Mutations in a minibinder against UPF0201 protein KEJ23_06240

The target is UPF0201 protein KEJ23_06240 from a Candidatus Bathyarchaeota archaeon.

Target sequence: MIELDLKVEADLSLTEDEEKVRLAVSNLFPQIKLNSLEVNDVHRKLVGEGRDFEGLLRLKELLRRDRIRAAALNILSSSIHENCLTIHFNKQAAYAGHISFVTEPGESALGPITVYIRSEDPRKIIEWLVETS

Starting binder, the first template: PYSPEEVERRAEEYLREKGRRFRAVYRLLLEYFDGDRAAAEELYVIYVEGFRGDALMEKLLAELAERRGESPRDVFRRLLEAER

Co-folded model of the target and the binder:
């Protein structure tokens, strides 16, 4: 069993409805409890944490359902830095229940949903996420 | 059709439970369209119903701020702090 820590974050833009962003994040990570943090008087973010594979089960299901595992493997493999895997998702796609990766700065007008996965072996987590069974 | 005051009242009743941010977005739209209630309501429905409206609101906020020579943050803070 691979051990891991998860952190999920999403910024809330000035005009953004918090409930929509909560739904967007929860569509990808339904097992992660989100708390709202006020960064300053007009800037907010949602943050949540998880400590095992349970937090990634829906993501794995969505990668299979939407038949994007090959593209995901490429993006995830290039997102490893030491013991951390950092993944960015499009909020609008997540709200609709779909995965769309954000790979370029500024690509997402409202900012992405960001997931940090810390593990001694991030490649095994990627292999598990994209496995065919 | 509803009078302008009745539209604002209904929006405020709904938004009281959704927080000050929803009211600020409605005020943004009214100010952007110079009080044209029909135009503001059309876009407000899009904002309430889907995520595409959120990106549009950020764009309209930036445009309104440019018209006024202010930062988007200052404009939106003023809209958040309005008493109505």
């Amino acid at each position: 069993m691979i051990e891991l820590d998860l952190k999920v974050e999403a910024d809330l833009s000035l005009t953004e409805d918090e409930e929509k962003v909560r739904l967007a994040v929860s569509n990808l990570f339904p097992q992660i409890k989100l708390n709202s943090l006020e960064v300053n008087d007009v800037h907010r973010k949602l943050v949540g944490e998880g400590r095992d594979f349970e937090g990634l089960l829906r993501l794995k299901e969505l990668l299979r359902r939407d038949r994007i595992r090959a593209a995901a493997l490429n993006i995830l493999s290039s997102s490893i830095h030491e013991n951390c895997l950092t993944i960015h998702f499009n909020k609008q796609a997540a709200y609709a229940g779909h995965i769309s990766f954000v790979t370029e700065p500024g690509e997402s007008a409202l900012g992405p949903i960001t997931v940090y996965i810390r593990s001694e072996d991030p490649r095994k987590i990627i292999e598990w996420l994209v496995e065919t069974s | 059709p509803y009078s302008p005051e009745e539209v604002e009242r209904r929006a405020e009743e709904y938004l009281r439970e959704k927080g000050r941010r929803f009211r600020a977005v409605y005020r943004l739209l009214l100010e952007y369209f110079d009080g044209d209630r029909a135009a503001a309501e059309e876009l407000y429905v899009i904002y309430v119903e889907g995520f595409r409206g959120d990106a549009l609101m950020e764009k309209l906020l930036a445009e309104l701020a440019e018209r006024r020579g202010e930062s988007p943050r200052d404009v939106f803070r003023r809209l958040l702090e309005a008493e109505r």

All structures and binding effects described here are predicted by computation, not measured.

Mutant 1. F51P replaces the binder's Phe51, a helix 3 residue that packs against Lys20, Val21, Lys91, Gln92, Tyr95 and Leu110 of the target. Computed binding goes down sharply, and the template stays. No reliable complex is obtained, probably because proline cannot cover the broad surface that the aromatic ring does.

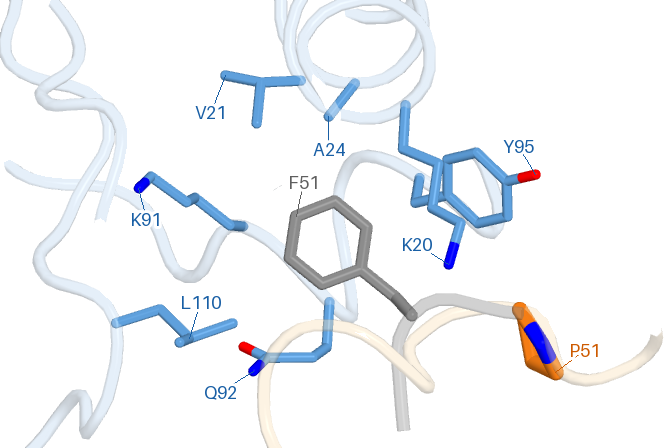
F51P (old side chain gray, new orange), laid onto the template's pose, with target residues in blue including Lys20, Tyr95 and Leu110. In every panel, a dashed line is a polar contact in that particular model; the discussion ignores those that don't recur across predictions.

Mutant 2. F51W puts a larger aromatic ring against the same target patch. The mutant is far inferior by the score and is dropped. Its placement is again uncertain, which suggests that the site needs a close match in size and shape as well as aromatic character.

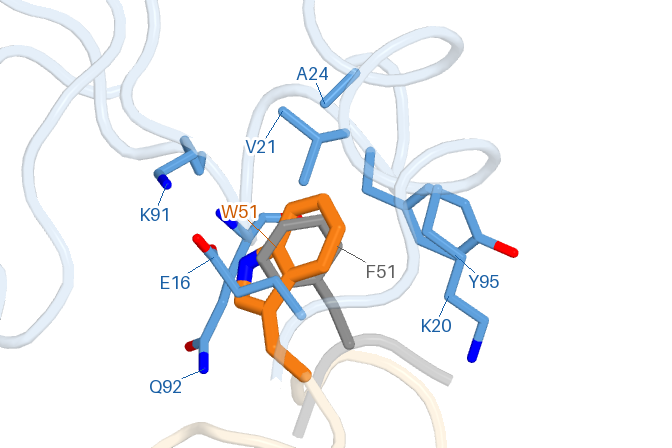
F51W with target Lys20, Val21, Lys91, Gln92 and Tyr95.

Mutant 3. M57Q changes the binder's Met57, in helix 3, which rests on target Thr15. It is predicted to impair binding severely and is not kept. The model finds no dependable binding mode; a polar amide may be costly to bury where methionine offers a nonpolar surface.

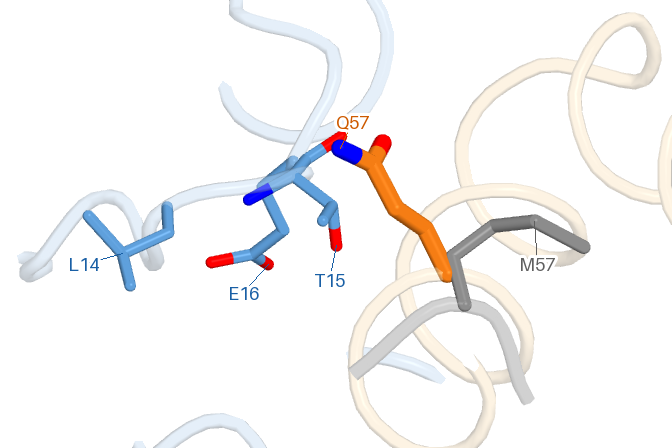
M57Q on the template's pose, near target Leu14, Thr15 and Glu16.

Mutant 4. R21H, F22K and V48I are made together. In binder helix 1, Arg21 hydrogen-bonds to the backbone of target Leu14 and lies against the like-charged Arg44, while Phe22 packs on target Asp17. Val48, in helix 2, only grazes target Lys20. The triple mutant comes out ahead in the prediction and becomes the template. His21 keeps the backbone bond, packs on Thr15 and Arg44, and hydrogen-bonds to Arg44. Lys22 forms a salt bridge with Asp17, and Ile48 remains marginal. Better charge matching is a plausible cause, but no single mutation can be credited.

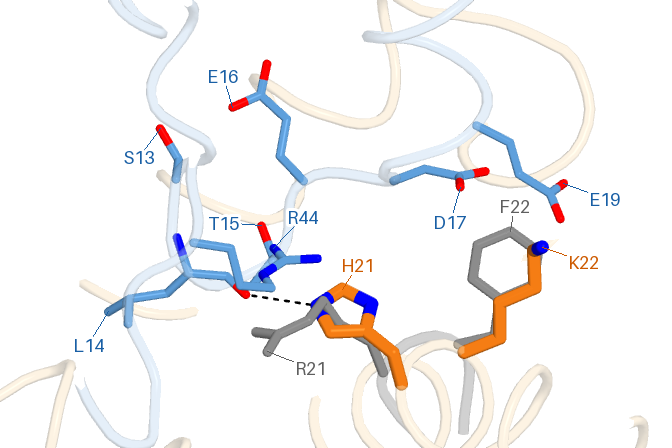
R21H and F22K with target Leu14, Thr15, Asp17 and Arg44.

Mutant 5. K18R, L28I and L61F are combined. Binder Lys18 (helix 1) forms a salt bridge with target Glu19, Leu28 (helix 1) brushes Thr15, and Leu61 (helix 3) packs on Leu14 and Thr15. Computed binding falls steeply, so all three are discarded. No trustworthy complex emerges. Phenylalanine might crowd the target loop, though the mutations' effects cannot be separated.

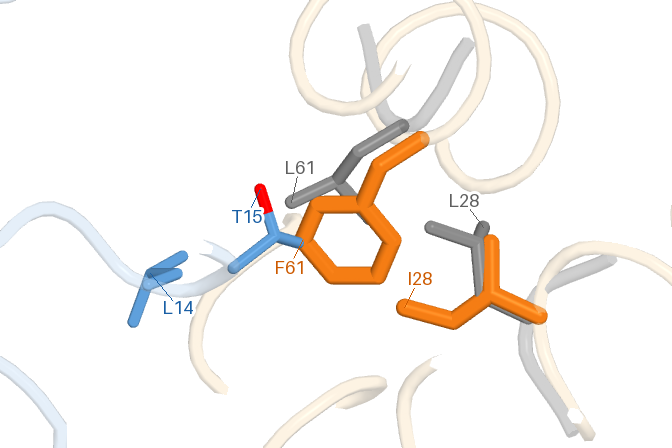
L61F and L28I beside target Leu14 and Thr15.

Mutant 6. A55V enlarges the binder's Ala55, in helix 3, which touches target Leu110. This is predicted to improve binding, and the mutant becomes the template. Val55 still packs on Leu110, while binder Phe51 loses its contact with target Lys20. The extra methyl groups presumably fit more fully against the nonpolar leucine.

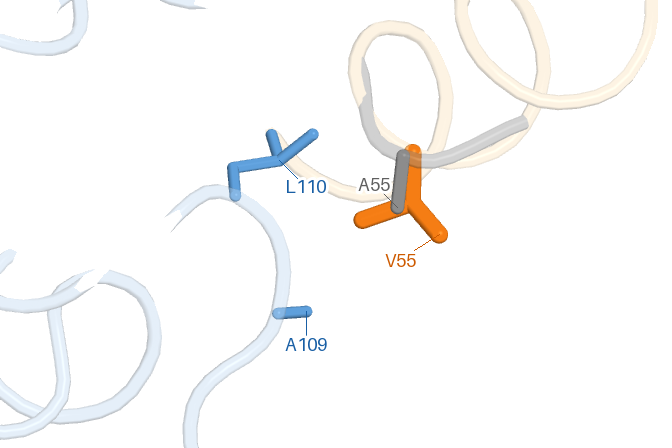
A55V with target Ala109 and Leu110.

Mutant 7. R73E reverses the charge of binder Arg73, a helix 4 residue lying against target Val42. The mutant is superior by the score and is carried forward. Glu73 packs on target Leu14, Val42 and His43 without forming a salt bridge. The gain could reflect either this wider contact or the removal of a long, positive side chain.

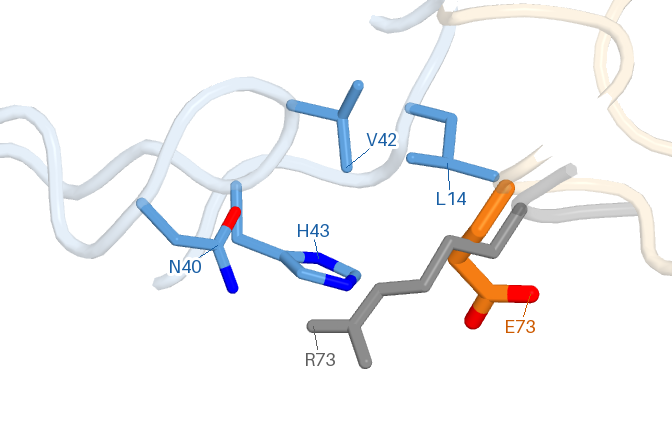
R73E with target Leu14, Val42 and His43.

Mutant 8. E73T shortens the same binder residue, now in contact with target Leu14, Val42 and His43. Computed binding is essentially unchanged, and the template keeps Glu73. Thr73 makes only faint contact with Leu14 and Val42. Since neither glutamate's charge nor its wider packing seems necessary, the previous gain probably owes more to losing arginine.

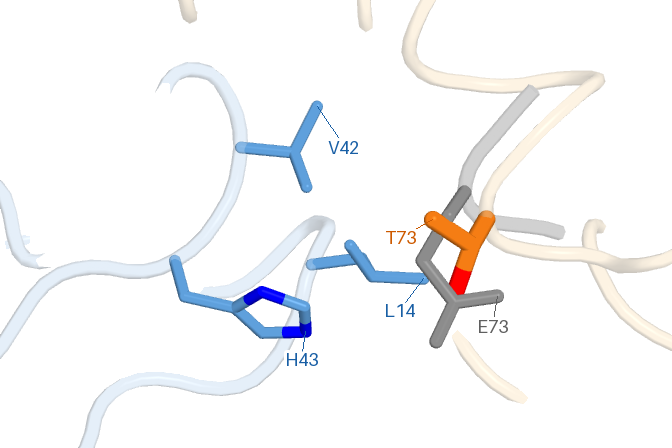
E73T with target Leu14, Val42 and His43.

Mutant 9. E58R alters binder Glu58, in helix 3, which packs on target Ser13 and Leu110 and hydrogen-bonds to the backbone of Leu14 and Thr15, as well as to the Thr15 side chain. The mutant comes out far behind in the prediction and is set aside. Arg58 retains only the Leu110 contact. Arginine donates hydrogen bonds, so it likely cannot replace a carboxylate that accepts them from this loop.

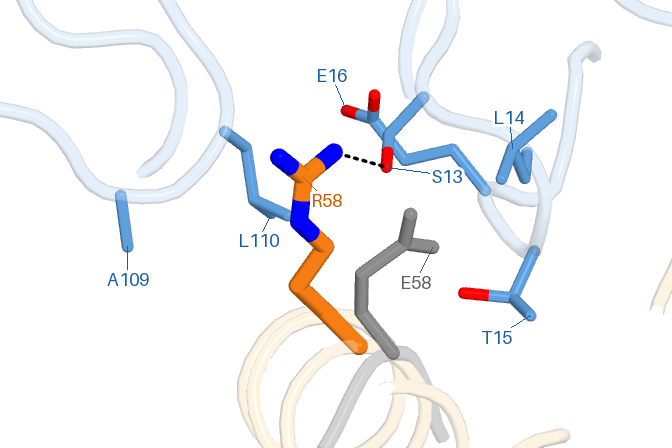
E58R with target Ser13, Leu14, Thr15 and Leu110.

Mutant 10. R77P replaces binder Arg77, in helix 4, which packs on target Asp41 and Val42 and forms a salt bridge with Asp41. A large loss of binding is predicted, and the template stands. The complex cannot be modelled with confidence. Proline removes the positive charge and may also distort the helix.

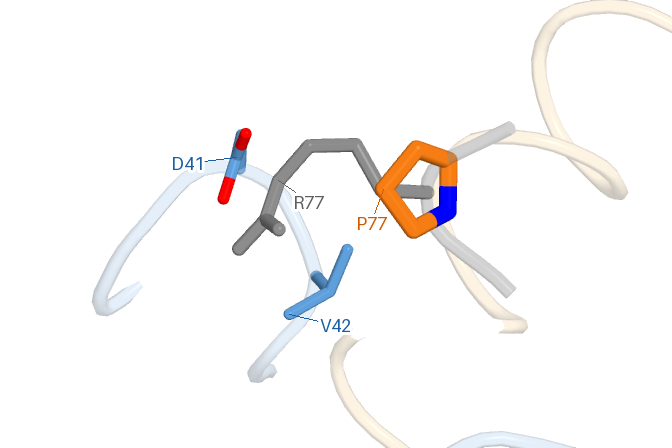
R77P on the template's pose, beside target Asp41 and Val42.

Mutant 11. L80F changes binder Leu80, also in helix 4, which packs on target Val42. Computed binding goes down, and leucine is retained. Phe80 still meets Val42, but binder Glu73 loses contact with target Leu14, and binder Glu81 comes near the like-charged target Asp41. The bulkier ring may nudge the helix into a less favorable position.

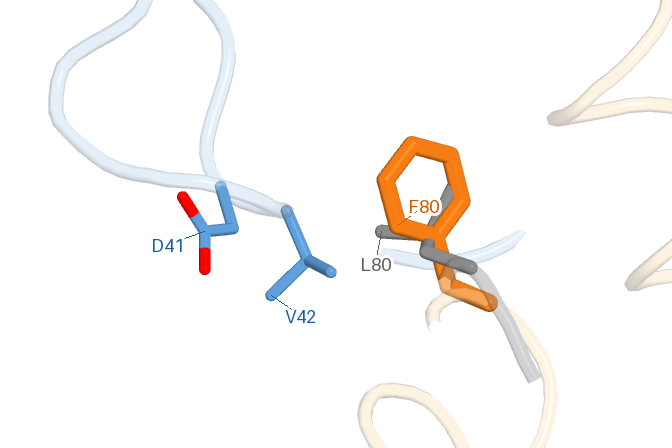
L80F with target Asp41 and Val42.

Mutant 12. H21L replaces binder His21, which hydrogen-bonds to target Arg44 and the Leu14 backbone and packs on Thr15 and Arg44. By the score the mutant is much inferior, and it is not adopted. Leu21 merely skims these residues and Glu16, and binder Glu58 loses a hydrogen bond to Thr15. The position appears to need a polar side chain that can bond to the loop.

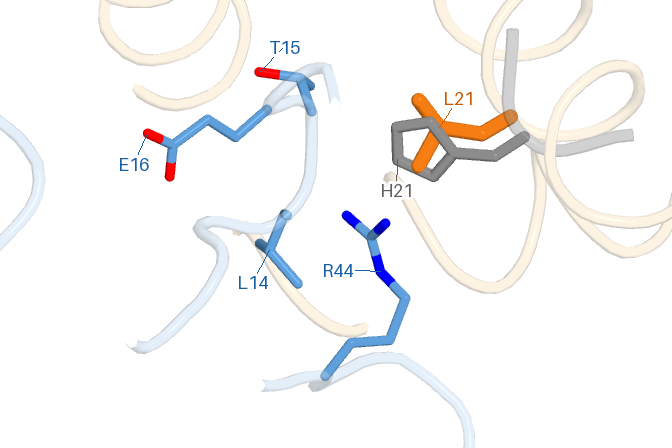
H21L with target Leu14, Thr15, Glu16 and Arg44.

Mutant 13. M57A trims binder Met57, still resting on target Thr15, to a methyl group. Computed binding goes up, and this mutant becomes the template. Ala57 continues to pack on Thr15, while binder Tyr47 stops packing on target Asp17. The contacts do not explain the gain, but together with M57Q it suggests that a small nonpolar residue suits this spot better than a long or polar one.

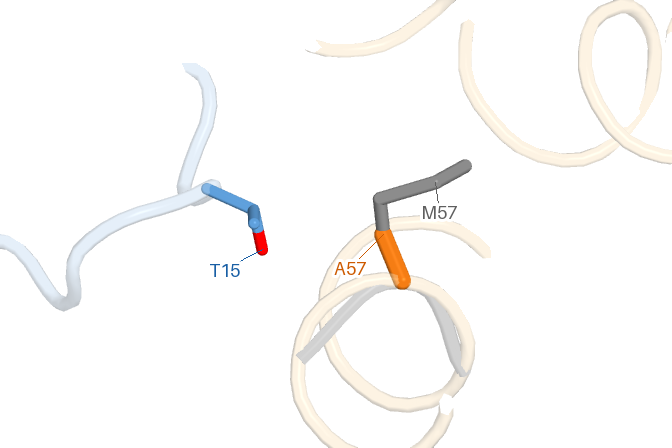
M57A beside target Thr15.

Mutant 14. H21D places an acid where binder His21 bonds to target Leu14 and Arg44. It is predicted to impair binding greatly and is rejected. No convincing complex forms, despite the possible attraction to Arg44. Unlike histidine and the original arginine, aspartate cannot donate a side-chain hydrogen bond to the Leu14 backbone, a shortcoming it shares with leucine.

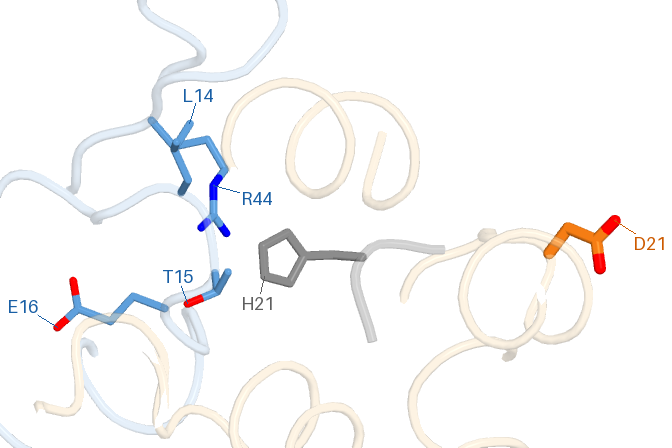
H21D on the template's pose, with target Leu14, Thr15, Glu16 and Arg44.

Mutant 15. R77I substitutes a branched, nonpolar residue for binder Arg77, the partner of target Asp41 and Val42. The prediction puts the mutant far behind, so Arg77 stays. The binder shifts position, and Ile77 makes no consistent target contact. Binder His21 also loses target Arg44, and binder Val25 loses Thr15. Taken with R77P, this suggests that the salt bridge helps hold the binder in place.

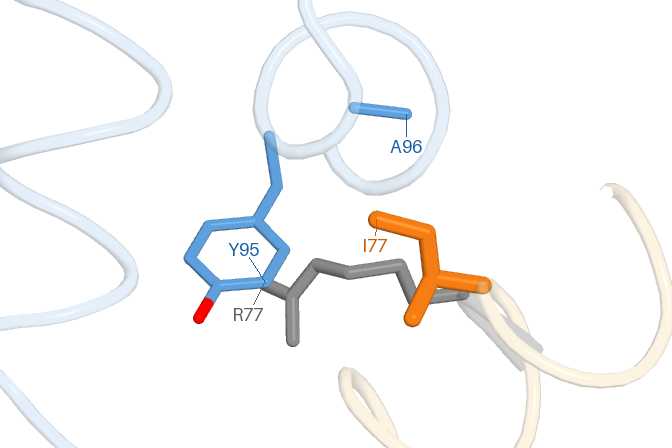
R77I, with the template binder laid onto the mutant's pose, shown with target Tyr95 and Ala96.

Mutant 16. E58M gives a neutral side chain of similar length to binder Glu58, which hydrogen-bonds to target Leu14 and Thr15 and packs on Ser13, Leu14 and Leu110. Computed binding drops heavily, and the template is unchanged. The binder's placement becomes unreliable. As with E58R, loss of the carboxylate's hydrogen bonds is the likely cause.

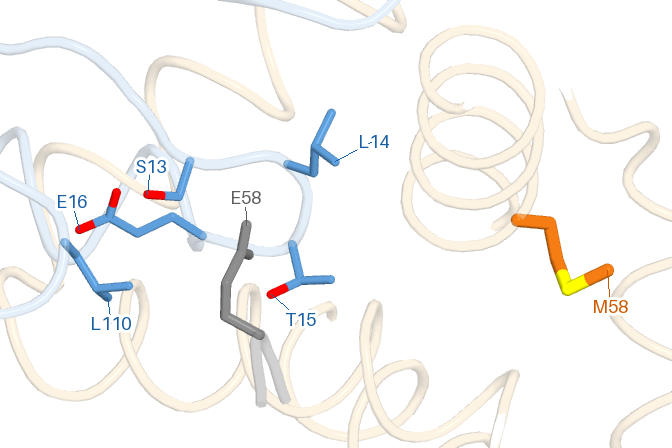
E58M on the template's pose, with target Ser13, Leu14, Thr15 and Leu110.

Mutant 17. L80A shrinks binder Leu80, which in this template only lightly touches target Asp41 and Val42. The mutant is far inferior by the score and is not kept. No well-defined complex results, which such slight contacts do not explain. Given that phenylalanine also fares worse, leucine may be the right size to support the binder's own helix packing.

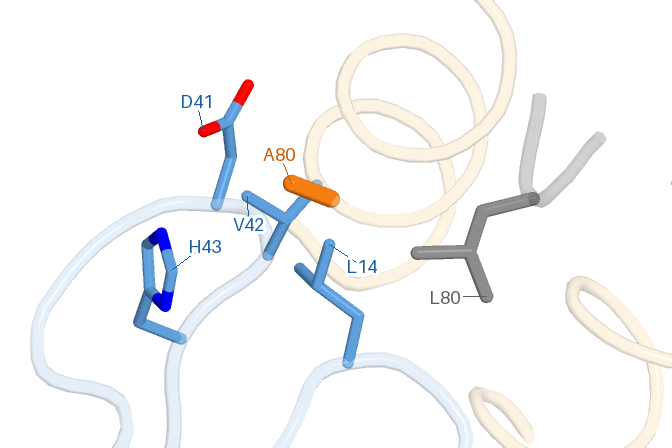
L80A on the template's pose, near target Leu14, Asp41, Val42 and His43.

The best design overall is mutant 13, which carries R21H, F22K, V48I, A55V, M57A and R73E. It is far superior to the starting binder by the score, and its interface is predicted with confidence.

Final sequence: PYSPEEVERRAEEYLREKGRHKRAVYRLLLEYFDGDRAAAEELYVIYIEGFRGDVLAEKLLAELAERRGESPEDVFRRLLEAER

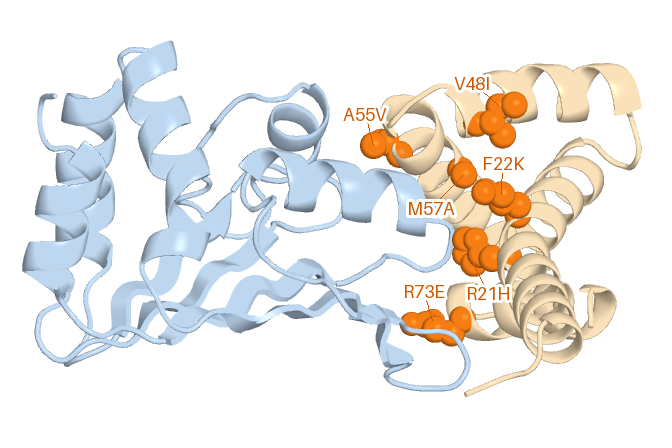
The final complex, with the target pale blue, the binder pale orange and side chains that differ from the start as orange spheres.

The predictions favor a binder that grips the target loop from Ser13 to Asp17 through hydrogen bonds. Binder position 58 needs its carboxylate, and position 21 favors a hydrogen-bond donor such as histidine, which also engages target Arg44. Binder Tyr47 and Asp54 add bonds to the loop's backbone, while Val25, Ala57, Leu61 and Phe76 provide nonpolar cover around target Leu14 and Thr15.

Beyond this loop, the predictions favor phenylalanine at binder position 51 against target Lys91, Gln92, Tyr95 and Leu110, valine at 55 beside Leu110, arginine at 77 opposite Asp41, and leucine at 80. Position 73 accepts glutamate or threonine. In the final model, binder Lys18, Lys22 and Asp54 pair with target Glu18, Glu19 and Lys20, respectively, though none is tested alone. The changes to avoid are proline or tryptophan at 51, glutamine at 57, arginine at 73, phenylalanine or alanine at 80, and any loss of the polar interactions at 21, 58 and 77.